Reading a nanobody interface with a Leptospira response regulator

The starting design is a nanobody that sits across helices and strands of its target, a putative two-component response regulator from Leptospira.

Target sequence: MSIQALKHVLIVEDEEDIVEILRIALAFNSSYEVSFAKTGPEGLQKAIILQPDLILLDVLMPGMNGMELIEELKIFPETKNIPVAFITSRVLKNEILEYQKRGGIGVIEKPFAPLEISEKIQTLWEDFHHQ

Starting nanobody: EVQLVESGGGLVQPGGSLTLSCAASGFTFSNYEMAWYRQAPGKKRELVAGILTSGRTGYMDSVKGRFTISRDNAKNSVYLQMNSLRAEDTAVYYCAAELQPGGNEYDYWGQGTLVTVSS

Predicted structure:
């Protein structure tokens, strides 16, 4: 079995405190590069230009939210096939079903354990490629 | 103190070429993704090209094949080679050091260098 290595993750998250936690947590335990975007439009631009292997979206963001952003990503040929997962506090059963309907490959619940976040991201990638 | 200093801008005719340079200091350059942005009069700043710490590059669609971003970690510098310039490329170009794991909590920006493409 050969799984393509995860090399680059784009995280779209507007809350500075959460970004800071992710920056610290991912500095020590990730084998992949991480880029951040703080708004939906910035996330879309970076996804198109940088072509990450995986995109993590916060659902609740002002302006273009994560649900709108995944739909925008599907419009562009450059990004429509990039797997998208959500990182969110919104994890009711009906909300998770909606993420799946939008094509999300998984959900990481906030609050998350900082020491576990790098491995959770890697597991999402591996599960997506394993089926 | 973090500094990003752009140079290489100027006036050029359509079809011409310019090389922009950005000299960085005050941070561990090899650990930052770097980018060139531009802002034309009356428009929002837009991402033109990026280069990851691994050396992977990306470009906005309108500049693909004409612009090349590169970095030299030994010289703490990032470059933008601009070929086949068009009037629509006229803008102030900014170098940026982008937020990344383990870095500072802010992006860093240069002062900008003006590129004018005019017949």
């Amino acid at each position: 079995m050969s799984i393509q290595a995860l090399k680059h993750v784009l995280i779209v998250e507007d809350e500075e405190d959460i970004v800071e936690i992710l920056r610290i947590a991912l500095a020590f335990n990730s084998s992949y590069e991480v880029s951040f975007a703080k708004t939906g439009p910035e996330g879309l631009q970076k996804a198109i230009i940088l072509q990450p292997d995986l995109i993590l979206l916060d659902v609740l963001m002002p302006g273009m939210n994560g649900m709108e952003l995944i739909e925008e990503l599907k419009i562009f040929p450059e990004t429509k096939n990039i797997p998208v997962a959500f990182i969110t506090s919104r994890v009711l059963k009906n909300e998770i079903l909606e993420y799946q309907k939008r094509g999300g490959i998984g959900v990481i619940e906030k609050p998350f354990a900082p020491l576990e976040i790098s491995e959770k991201i890697q597991t999402l990638w591996e599960d997506f490629h394993h089926q | 103190e973090v500094q990003l200093v752009e140079s290489g801008g100027g006036l050029v005719q359509p079809g011409g070429s310019l090389t922009l340079s950005c000299a960085a200091s005050g941070f561990t350059f090899s650990n930052y993704e770097m980018a060139w942005y531009r802002q034309a009069p009356g428009k929002k700043r837009e991402l033109v090209a990026g280069i990851l710490t691994s050396g992977r590059t990306g470009y906005m669609d309108s500049v693909k094949g004409r612009f090349t971003i590169s970095r030299d970690n030994a010289k703490n510098s990032v470059y933008l080679q601009m070929n086949s310039l068009r009037a629509e490329d006229t803008a102030v170009y900014y170098c940026a050091a982008e937020l990344q794991p383990g870095g500072n909590e802010y992006d860093y920006w240069g002062q900008g260098t003006l590129v004018t493409v005019s017949s």

Numbering runs sequentially along each chain. The binder's CDR3 lies against target R23, L26 and F36, its CDR2 hydrogen-bonds to target E33, and its framework leans on target K46 and I49. All structures here are modelled, so every effect on binding is a prediction, not a measurement. Each round alters the best design so far, called the template.

Round 1. Binder L99 rests on target R23 and F36, and binder P101 on target L26, A27 and V34. What does L99Y/P101L do?

Prediction: The pair is harmful. The variant cannot be placed reliably, so its contacts are unknown. Added bulk or the loss of proline's stiffness could be responsible.

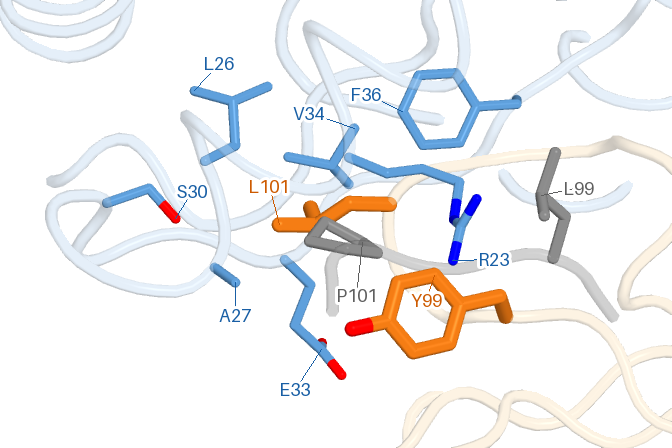
L99Y/P101L on the template's pose near target R23, L26 and F36, with old side chains gray, new ones orange and target residues blue. Here and below, any dashes link polar atoms that lie close in one sampled model; only those that persist from model to model count as bonds in the text.

Round 2. Binder G58, in CDR2, only grazes target I49. How does G58H fare?

Prediction: It gives a poorer predicted binder whose position is uncertain. There may be too little room for a ring.

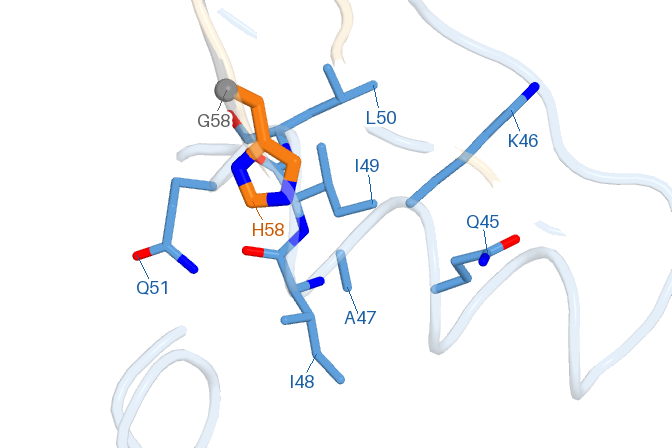
G58H on the template's pose, beside target I49 and L50.

Round 3. Binder Y59, in CDR2, brushes target I49, while binder L99 meets target R23 and F36. What about Y59W/L99D?

Prediction: Together they are harmful, and no dependable pose emerges. Aspartate might pair with arginine but would cover phenylalanine poorly, and the larger tryptophan may also contribute.

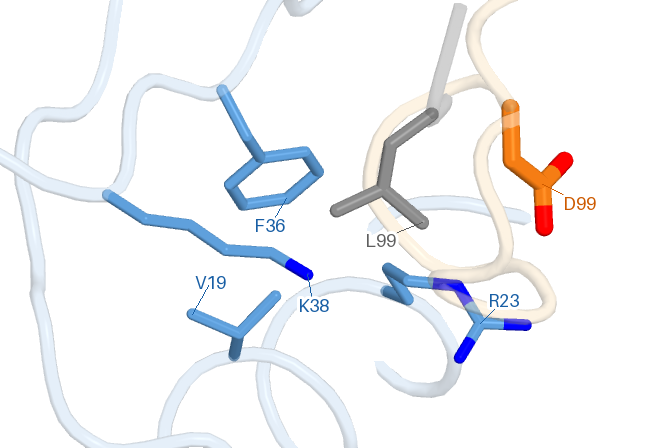
L99D on the template's pose, near target R23 and F36.

Round 4. Binder G102, in CDR3, shares a backbone-to-backbone hydrogen bond with target R23. What follows from G102W?

Prediction: The change is harmful, with no clear placement. Glycine may permit a loop shape that tryptophan resists.

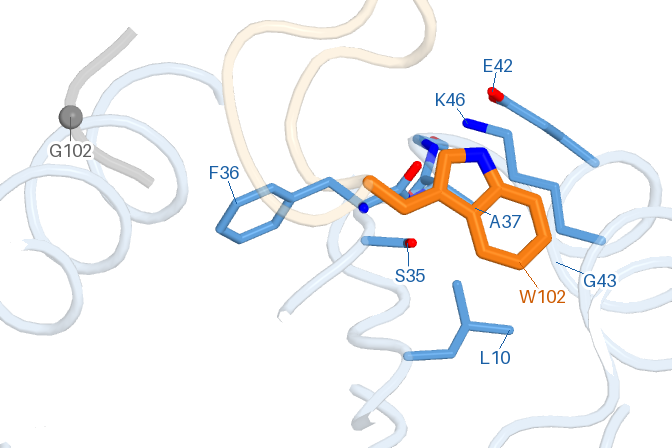
G102W on the template's pose, with target F36, K38 and E42.

Round 5. Binder S54, in CDR2, hydrogen-bonds to target E33, and binder E105, in CDR3, sits near the like-charged target E20. Does S54K/E105Y help or hurt?

Prediction: This is a poorer predicted binder, and its contacts are unresolved. The charges look favorable on paper, but losing serine's short-range hydrogen bond may cost more.

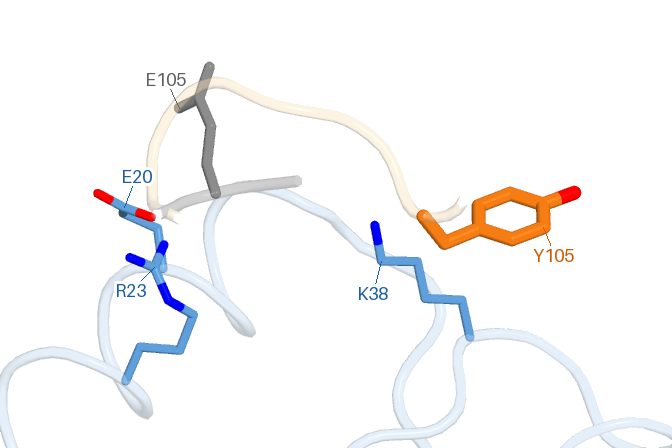
E105Y on the template's pose, near target E20 and R23.

Round 6. Binder G102 bonds to the backbone of target R23, a positively charged residue. What does G102D bring?

Prediction: It is harmful and yields no trustworthy pose. Since aspartate and tryptophan both lose, the loop probably relies on glycine's smallness or flexibility.

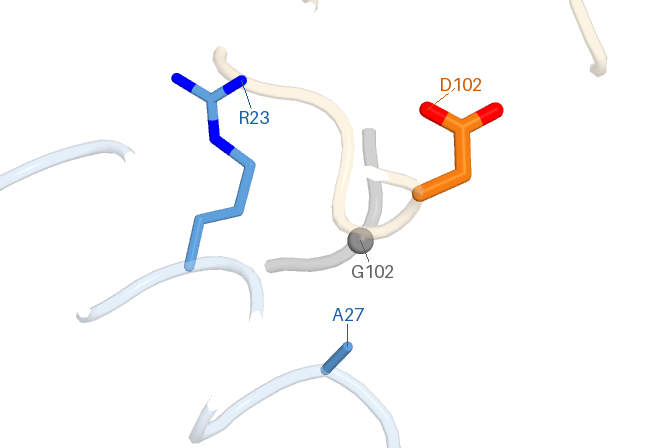
G102D with target R23 and A27.

Round 7. Binder G58 and Y59 both lightly touch target I49. How does G58Y/Y59K compare?

Prediction: The variant is a poorer predicted binder with no settled position. Tyrosine may crowd position 58, though the lysine's effect cannot be separated.

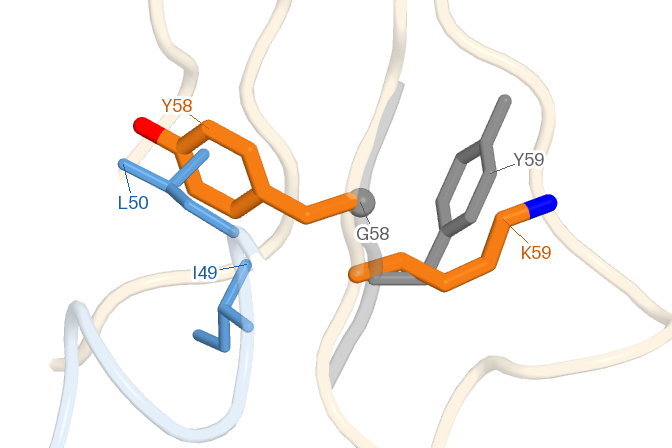
G58Y/Y59K on the template's pose, beside target I49 and L50.

Round 8. Binder P101 lies on target L26, A27 and V34, and binder G102 holds the backbone of target R23. What happens with P101D/G102V?

Prediction: The combination is harmful, and its placement is doubtful. A charge facing a nonpolar patch and a branched residue replacing glycine are both plausible costs.

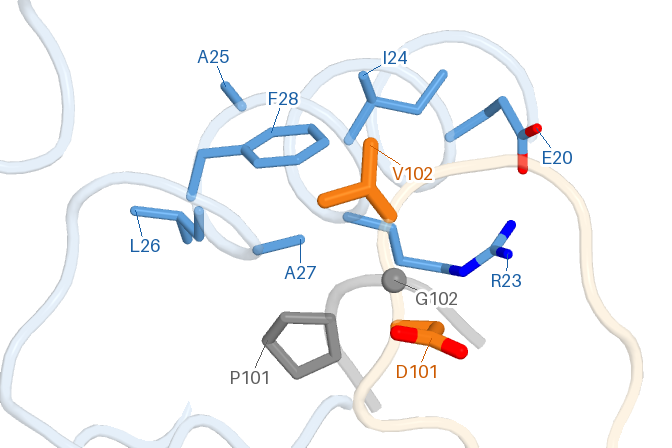
P101D/G102V on the template's pose, near target R23, L26 and A27.

Round 9. Binder L99 contacts target R23 and F36, and the backbone of binder N104, also in CDR3, hydrogen-bonds to that arginine. Where does L99Y/N104D land?

Prediction: It is a poorer predicted binder, again without reliable contacts. Every replacement of L99 so far has lost, but always alongside another change.

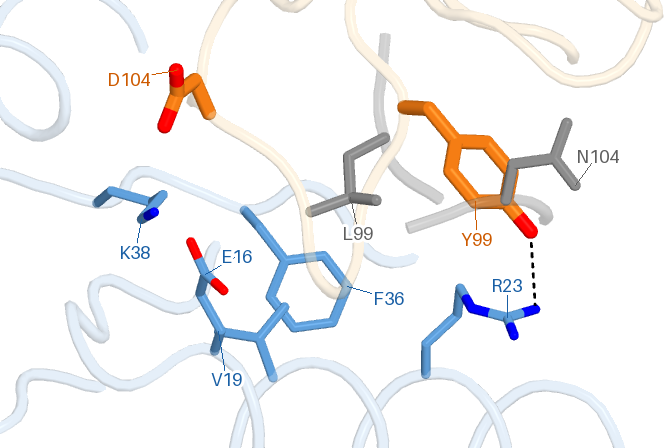
L99Y/N104D with target V19, R23 and F36.

Round 10. The backbone of binder G103, in CDR3, hydrogen-bonds to target R23. What is the effect of G103Q?

Prediction: Glutamine is harmful here, and the pose is uncertain. A side chain may disturb the turn that presents this backbone. The starting design remains the template.

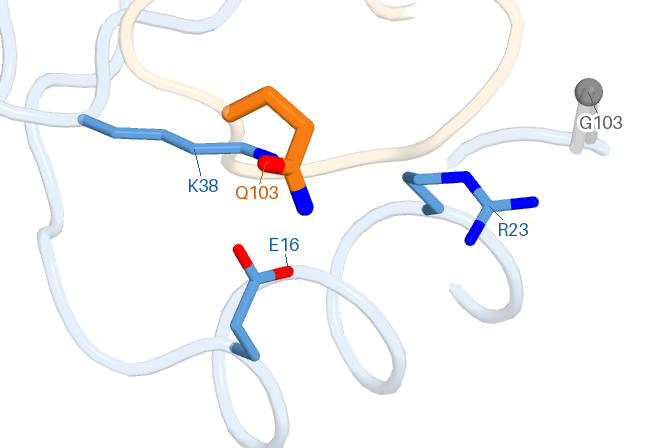
G103Q on the template's pose, near target E16, R23 and K38.

Round 11. Binder E33, in CDR1, hydrogen-bonds to target S35, and binder G50, in CDR2, scarcely reaches target I49 and L50. What comes of E33H/G50M?

Prediction: This is a far better predicted binder and becomes the template. Binder H33 packs against target E33 and S35 and hydrogen-bonds to the backbone of target V34. Binder M50 settles on target K46 and L50. Elsewhere, binder R56 gains packing with target H8, and binder P101 with target R23. Histidine probably helps by removing an acid near a target acid, and methionine by filling a nonpolar gap, but neither is tested alone.

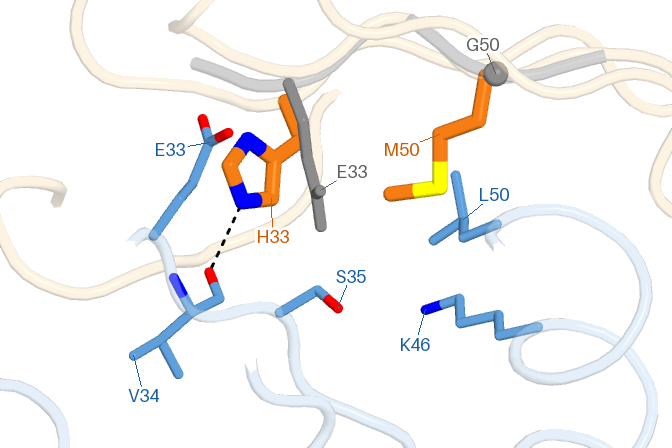
E33H/G50M with target E33, V34, S35, K46 and L50.

Round 12. Binder H33 now engages target E33, V34 and S35. How does H33V perform?

Prediction: The change is very harmful. Valine makes no lasting contact, binder R56 stops packing against target H8, and binder D107 loses a salt bridge to target K38. A like-charge approach between binder E98 and target E42 also disappears, evidently without compensating. Histidine's reach and hydrogen bonding appear to matter, beyond the absence of negative charge.

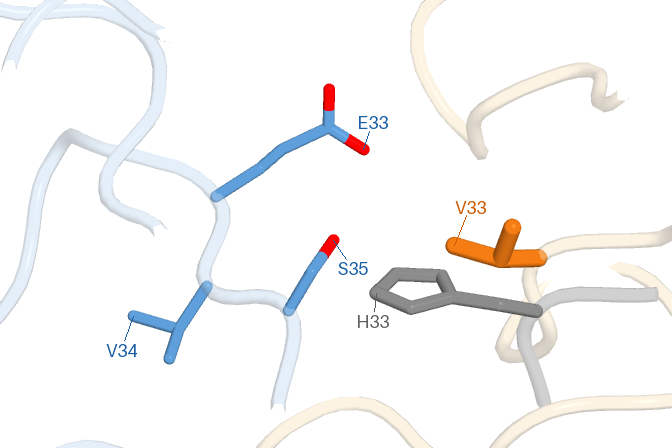
H33V with target E33, V34 and S35.

Round 13. In the template, binder D107, in CDR3, forms that salt bridge with target K38. What does D107L do?

Prediction: It makes a far poorer predicted binder. Leucine finds no steady partner. Binder Y106 picks up contacts with target F36, K38 and E42, but binder L99 leaves target F36, and binder P101 leaves target L26 and V34. The salt bridge may hold the whole loop in register.

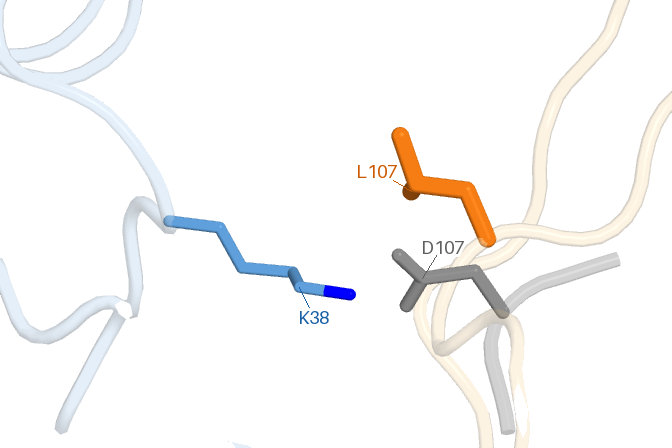
D107L with target K38.

Round 14. Binder G58 skims target I49 and L50, while binder P101 nestles among target R23, L26, A27, V34 and F36. What results from G58L/P101R?

Prediction: The pair is harmful, despite new contacts. Binder L58 reaches target L50, and binder R101 lies on target L26 and A27 while hydrogen-bonding to the backbones of target L26, N29 and Y32. Binder M60, L99 and Q100 gain contacts too. However, binder H33, M50 and L52 lose packing with target S35, K46 and L50, respectively. The larger residues may shift the nanobody out of a better fit.

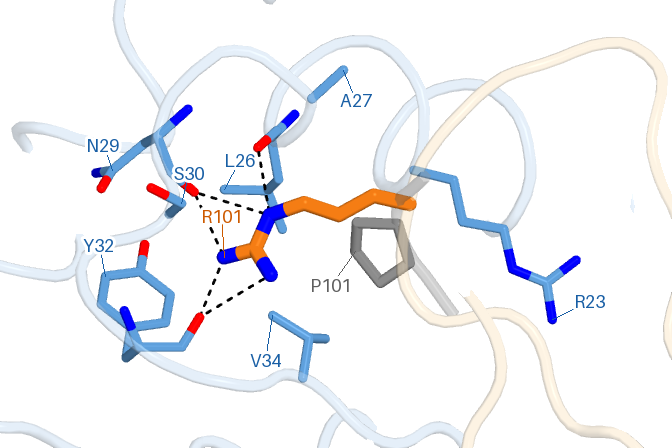
P101R with target L26, A27, N29 and Y32.

Round 15. Binder N104 makes only glancing contact with target R23 in this template. How does N104E turn out?

Prediction: The change is helpful and is kept. Binder E104 still hardly touches target R23, and binder L47 loses its packing with target Q45, so the contacts do not explain the gain. Longer-range attraction to the arginine is one possibility, although aspartate here lost when paired with L99Y.

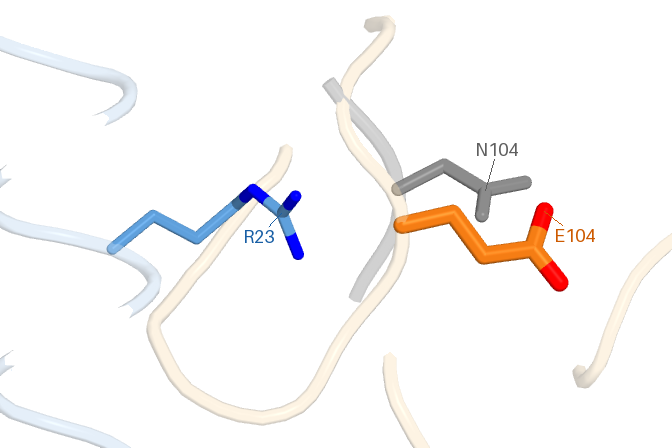
N104E with target R23.

The best design overall carries E33H/G50M/N104E. It is a far better predicted binder than the start, with a confidently modelled interface.

Final nanobody: EVQLVESGGGLVQPGGSLTLSCAASGFTFSNYHMAWYRQAPGKKRELVAMILTSGRTGYMDSVKGRFTISRDNAKNSVYLQMNSLRAEDTAVYYCAAELQPGGEEYDYWGQGTLVTVSS

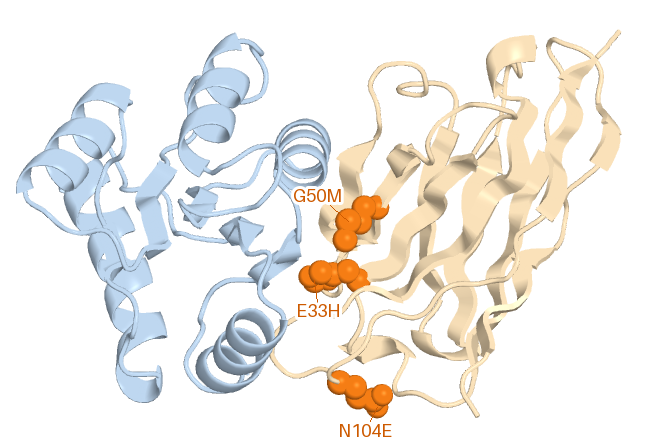
The final complex, with the target pale blue, the binder pale orange and the side chains of E33H/G50M/N104E as orange spheres.

Against this target, the predictions favor a hydrogen-bonding ring at binder position 33, facing the target strand from E33 to S35, together with a flexible nonpolar side chain at binder position 50, against target K46 and L50. They also favor an acid at binder position 107 to pair with target K38 and, for less clear reasons, glutamate at 104.

Around these, the favored binder keeps L47 and L52 for nonpolar packing, T53 and S54 for hydrogen bonds to target E33, and E98 for a salt bridge to target K46. Its compact L99 and P101 cover the patch around target F36. The predictions argue against replacing binder G102 or G103, adding bulk at binder G58, or trading the polar contacts of binder H33 and D107 for purely nonpolar side chains.